Scientist: The target is a dehydratase from Pseudomonadota, with this sequence: MRFTIPPDHPCLPGHFPGHPVVPGVVVLEQVMTAIASADAVPAPWRLPQVKFLAPLLPGQEAEVRIEGAAPRWRFEVRHADAVLARGEIRSAAA

The starting binder is this nanobody: QVQLQESGGGLVQAGGSLRLSCAASGRTDSIRTVAWFRQTPGKEREFVAAILLRWGVELYADSVKGRLTISRGNAKNTVSLQMNVLKPDDTAVYYCAAIVYNSGALKFYWGQGTQVTVSS

Backbone model:
């Protein structure tokens, strides 16, 4: 799955007014959307591990790569050759 | 079009606990994420915790993992932050934020803040 956040989109509140960045929770929302569109597994979902390695800037295209299947997925979020985030998602047992 | 009201702040001894609550009104069905931020004088607001409401996924800052728990509150349209084993460094104004995502736009709505003071 690929996604882009609009360039004039608000970034982290009050922190970088000349240098907006996409908040990590927005990136995670996209990861969860990708997993949920592939598998219909009920809540609760858990995030036992996540690392945010580099910022995603508005207007940059990001790619979500997912490996695994219910109840455990690993993900990476990438822009070009750079890994921006990685982690693990778990669901309730299917 | 979202209004937020924080409650539950106060003075507590180190090692103690507090439960913050964030009540949302207005167009609450469009809220995707609720987050808590905190701010000390002379510093920028820092992320504390968030819950992705559609999936129940929780995210925490490293400085609070294992001590703070974000969850849906018992009352409709509420989110709670349970704060345990509090330290003087947790002293701050805590802000609830609602994040609305529509048509490629991301909007933040903020509460007024609630003071948490942890004395040694």

Colleague: What each change does, to structure and binding alike, is inferred from computed predictions rather than measured.

Scientist: Numbering sequentially along each chain, what do L59K and I99R do to the nanobody?

Colleague: They are predicted to weaken binding greatly. In the starting design, Leu59 in CDR2 rests against the target's Leu28 and Phe52, while Ile99 in CDR3 grazes target Val25. The variant cannot be placed reliably on the target. Positive charges probably suit these hydrophobic neighbours poorly, though neither change is isolated. The starting design remains the parent.

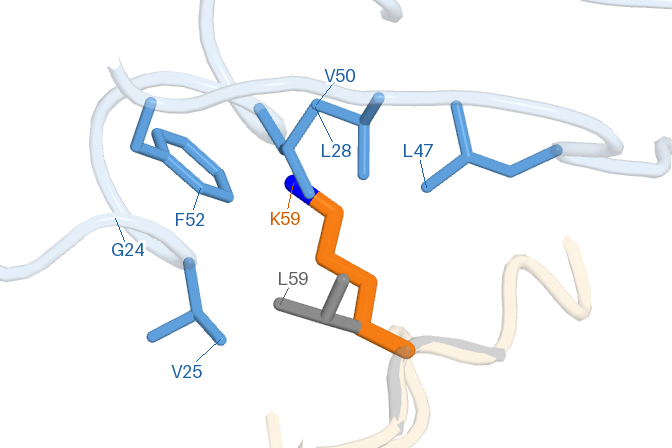
L59K overlaid on the parent's pose near target Leu28 and Phe52, with the old side chain gray, the new one orange and target residues blue. Here and below, any dashes link polar atoms that lie close in one sampled model; only those that persist from model to model count as bonds in the text.

Scientist: What about T33S with W55N?

Colleague: Predicted affinity is far lower. The parent's Trp55 covers target Glu29, Met32, Thr33 and Trp45, and its backbone hydrogen-bonds to that of Trp45. The binder's own Thr33 touches target Val25. The variant's position is uncertain, but both replacements remove nonpolar surface, which may explain the loss.

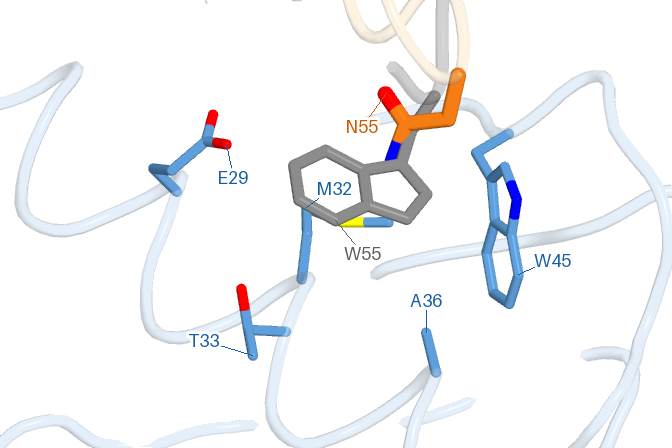
W55N overlaid on the parent's pose, beside target Met32, Thr33 and Trp45.

Scientist: And L52M with E58S?

Colleague: Predicted binding is about the same, so the parent stays. Binder Leu52 contacts target Leu28 and Glu29, whereas methionine meets Leu28 and Met32, apparently a comparable hydrophobic fit. Binder Glu58 only brushes target Leu47, so serine gives up little by making no lasting contact.

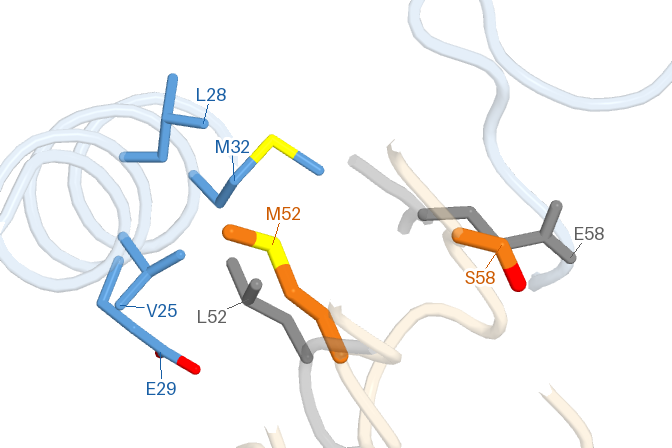
L52M and E58S, with target Val25, Leu28, Glu29 and Met32.

Scientist: How does L59K fare alongside T33V?

Colleague: That pair is predicted to weaken binding. No dependable placement emerges, so the fate of the parent's contacts with target Val25, Leu28 and Phe52 is unknown. Both variants carrying Lys59 lose ground, suggesting that charge is unwelcome there, although each has a second change.

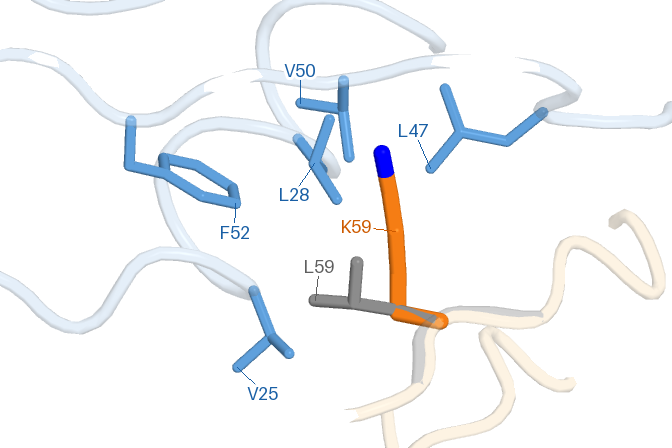
L59K overlaid on the parent's pose, among target Leu28, Leu47 and Phe52.

Scientist: What happens with I99L and Y101G?

Colleague: Predicted affinity hardly moves, and neither is kept. Binder Leu99 settles against target Val26, where isoleucine only skims Val25. Gly101 gives up the tyrosine's faint contact with target Gln30, so that ring seems dispensable in this setting.

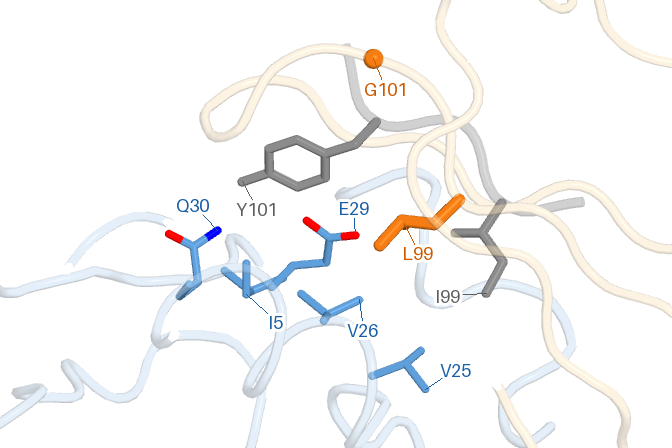
I99L and Y101G, near target Val25, Val26 and Gln30.

Scientist: Suppose the changes are Y101F and L106E?

Colleague: Binding is predicted to stay level, leaving the parent in place. Binder Leu106 touches target His9 and Val26, with a backbone hydrogen bond to His9. Glutamate still touches and hydrogen-bonds to His9 but leaves Val26, and Phe101 has no persistent partner. Binder Arg54 gains a salt bridge to target Glu29 and a hydrogen bond to target Thr33, perhaps offsetting the losses.

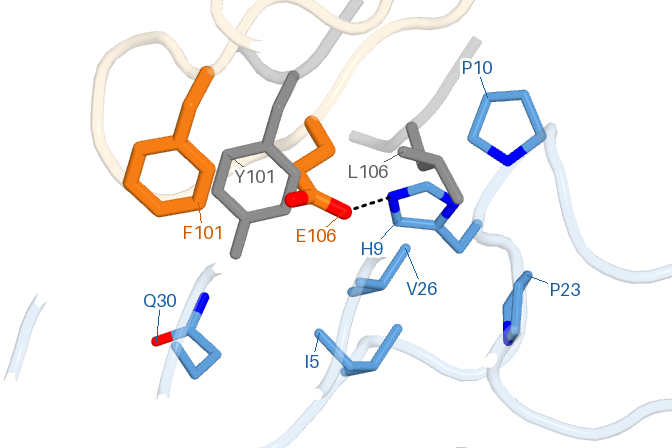
L106E and Y101F, with target His9, Val26 and Gln30.

Scientist: What do L52G and I99T do?

Colleague: They lower predicted affinity sharply, and no trustworthy bound arrangement appears. Glycine removes the side chain that leans on target Leu28 and Glu29, while threonine adds polarity near target Val25. A gap against the helix is a plausible cause, but either change could contribute.

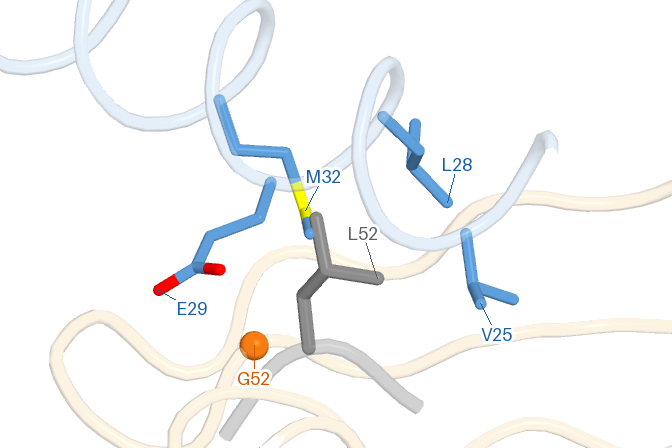
L52G, with target Val25, Leu28, Glu29 and Met32.

Scientist: And Y101F paired with F108Y?

Colleague: There is no clear difference in predicted binding, so the parent is retained. Binder Tyr108 keeps the phenylalanine's contact with target Pro23 and adds His9 and Leu12. Position 101 goes from grazing target Gln30 to lying against Val26. Extra contacts do not necessarily bring a benefit.

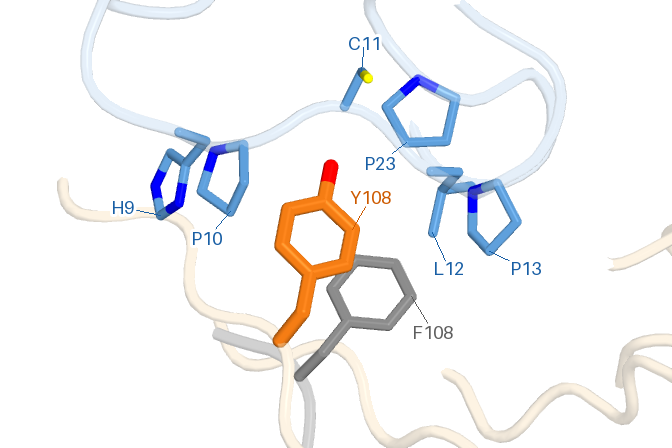
F108Y, beside target His9, Leu12 and Pro23.

Scientist: How about L59H with S103L?

Colleague: This variant is predicted to strengthen binding and becomes the parent. His59 keeps the leucine's contact with target Leu28 and trades target Phe52 for Leu47. Histidine offers a flat, often uncharged ring, which may fit this patch better than lysine. Binder position 103 makes no sustained contact as either serine or leucine, but the credit cannot be divided.

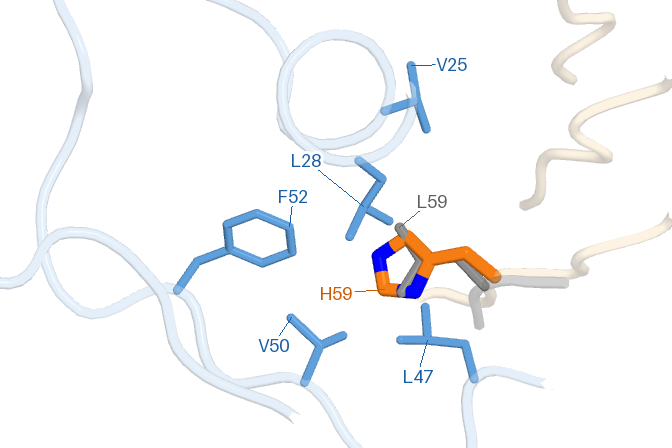
L59H, among target Leu28, Leu47 and Phe52.

Scientist: From that parent, what do W55Y and L106Y give?

Colleague: Much lower predicted affinity. Tyr55 still reaches target Met32, Ala36 and Trp45, but loses Glu29, Thr33 and the backbone hydrogen bond to Trp45. Tyr106 leaves target Val26, meets Glu29 and gains hydrogen bonds to His9 and Gln30. The smaller ring at 55 may cost more than those bonds repay, though Tyr106 could also be harmful.

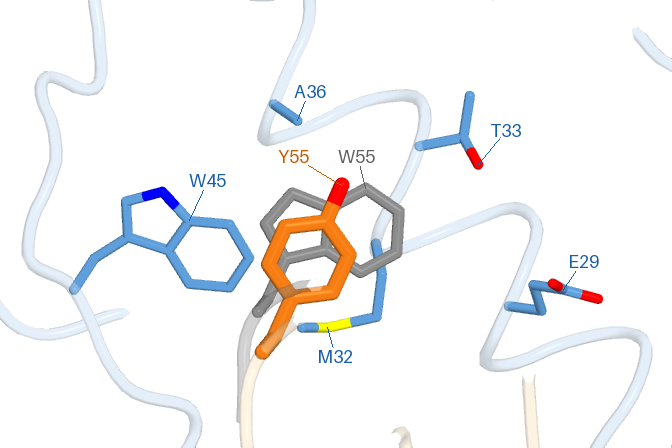
W55Y, with target Glu29, Met32, Thr33, Ala36 and Trp45.

Scientist: What about R32F and A50G?

Colleague: Binding is predicted to weaken severely, with no reliable placement. In the parent, Arg32 only brushes target Glu29, and Ala50 sits against target Val25. Losing a positive charge near glutamate could matter, as could losing a methyl group against valine, but these modest contacts do not clearly explain so large a drop.

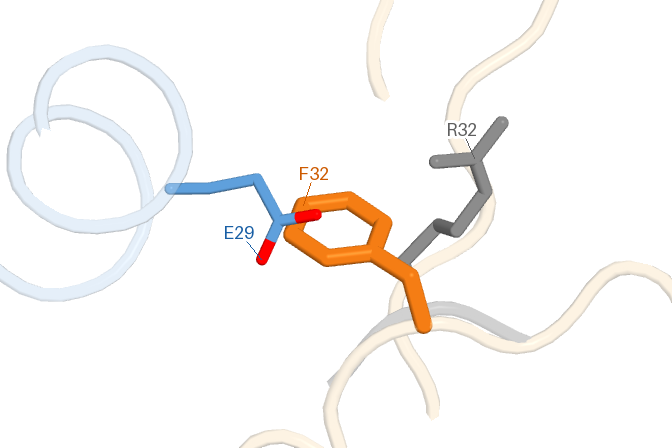
R32F overlaid on the parent's pose, near target Glu29.

Scientist: What does L52F do alone?

Colleague: Predicted affinity is higher, and the change is carried forward. Leu52 in this parent touches target Leu28 and Met32; phenylalanine keeps those and extends to Val25 and Glu29. The broader ring probably covers the helix face more completely. Elsewhere, binder Val57 gains target Arg46, while binder Phe108 loses Leu12 and Pro23.

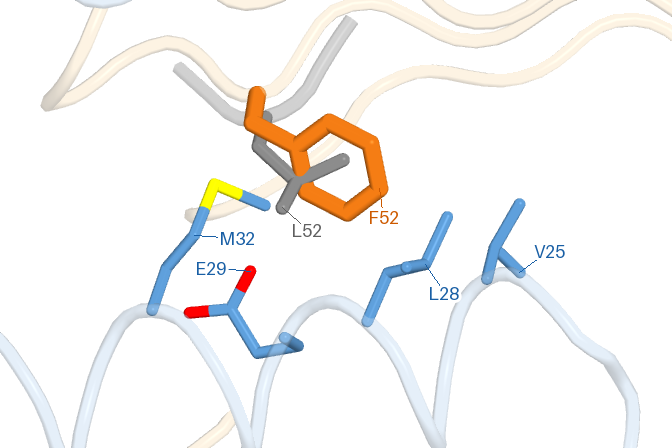
L52F, with target Val25, Leu28, Glu29 and Met32.

Scientist: And Y101F by itself?

Colleague: It leaves predicted binding essentially unchanged and is not adopted. Binder Tyr101 lies against target Glu29 and hydrogen-bonds to Gln30, whereas phenylalanine, lacking the hydroxyl, merely skims them. That bond seems to add little, perhaps because water can replace it.

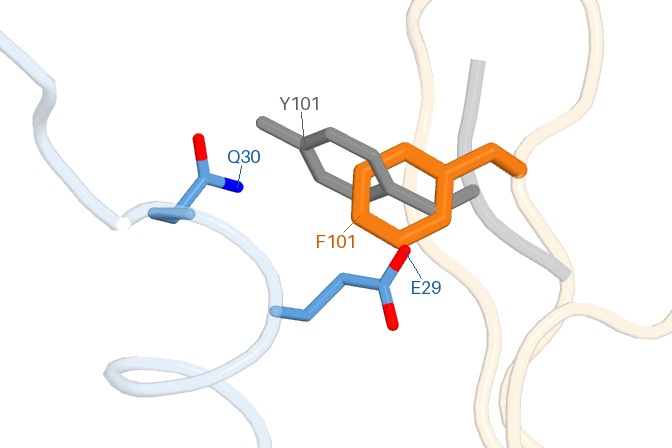
Y101F, beside target Glu29 and Gln30.

Scientist: How do W55F and K107E fare?

Colleague: They are predicted to weaken binding substantially. Like tyrosine, Phe55 meets target Met32, Ala36 and Trp45 but loses Glu29, Thr33 and the backbone hydrogen bond. Position 107 only grazes target His9 with either charge. The recurring pattern suggests that tryptophan's larger ring system helps seat the loop, although the charge reversal may contribute.

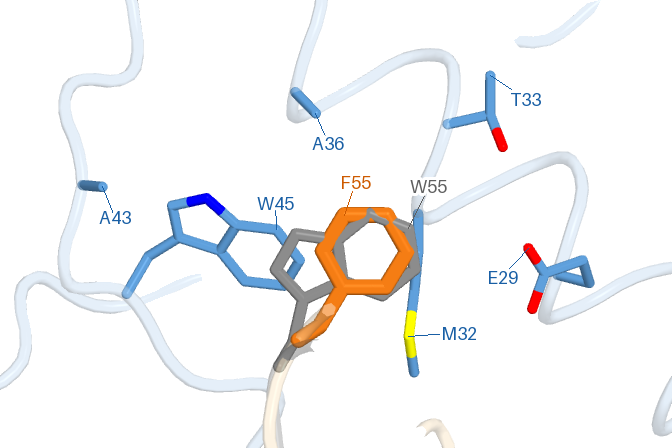
W55F, near target Met32, Thr33, Ala36 and Trp45.

Scientist: What is the effect of D29S?

Colleague: Predicted affinity holds steady, and so does the parent. Neither aspartate nor serine at this CDR1 position engages the target consistently, which may be why the charge matters little.

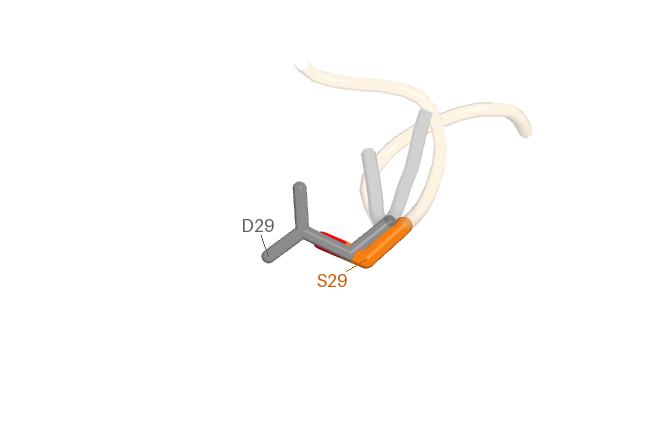
D29S, with no target residue close enough to be drawn.

Scientist: And S30G with F108G?

Colleague: Together they are predicted to strengthen binding, and both are kept. The parent's Phe108 touches target Cys11 and Val26; Gly108 instead forms a hydrogen bond with Cys11, backbone to backbone. Removing the ring may let the chains approach. Binder Arg54 also gains a salt bridge to target Glu29 and a hydrogen bond to target Thr33. Position 30 has no stable contact before or after, but glycine there could reshape CDR1, so the gain belongs to the pair.

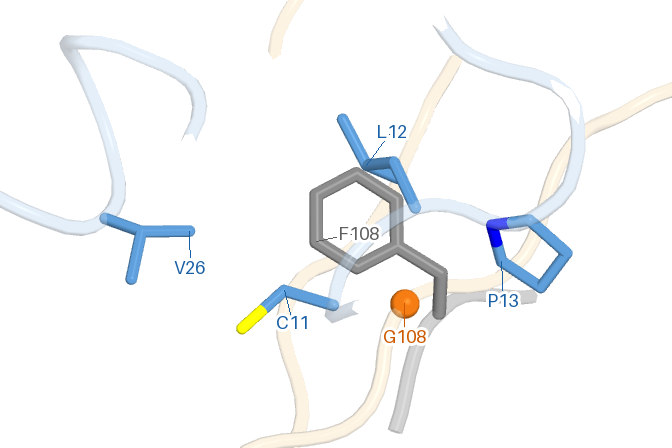
F108G, with target Cys11, Leu12, Pro13 and Val26.

Scientist: Which design is best overall?

Colleague: The one carrying S30G, L52F, L59H, S103L and F108G, with a confidently modelled interface and far higher predicted affinity than the start: QVQLQESGGGLVQAGGSLRLSCAASGRTDGIRTVAWFRQTPGKEREFVAAIFLRWGVEHYADSVKGRLTISRGNAKNTVSLQMNVLKPDDTAVYYCAAIVYNLGALKGYWGQGTQVTVSS

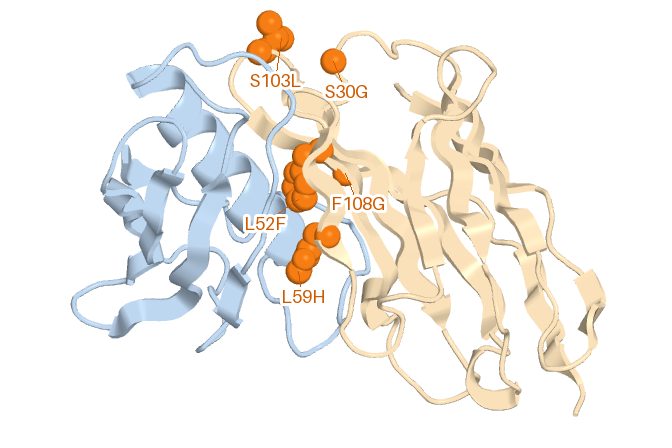
The whole final complex, with the target pale blue, the binder pale orange and side chains that differ from the start as orange spheres.

Scientist: So what does this target want from a binder?

Colleague: The predictions favor a largely hydrophobic CDR2 covering the target's helix from Val25 to Ala36 and its loop from Trp45 to Leu47. At binder position 52, phenylalanine is preferred to leucine, and methionine appears tolerated. Position 55 seems to need tryptophan, which spans the helix while its backbone pairs with target Trp45. Binder Val57 and His59 continue that surface toward target Leu47.

Around this core, the favored design sets Arg54 against target Glu29, pairs the Gly108 backbone with target Cys11, and surrounds target Leu12 with Phe37, Ala97, Ile99 and Trp110. Binder positions 29 and 101 look permissive.

The predictions argue against smaller residues at 55 and lysine at 59, though these appear only in paired changes. On thinner evidence, also from pairs, they discourage glycine at 50 or 52, phenylalanine at 32, serine or valine at 33, and arginine or threonine at 99. The broad preference is to keep the target's hydrophobic patch covered, without gaps or buried charge.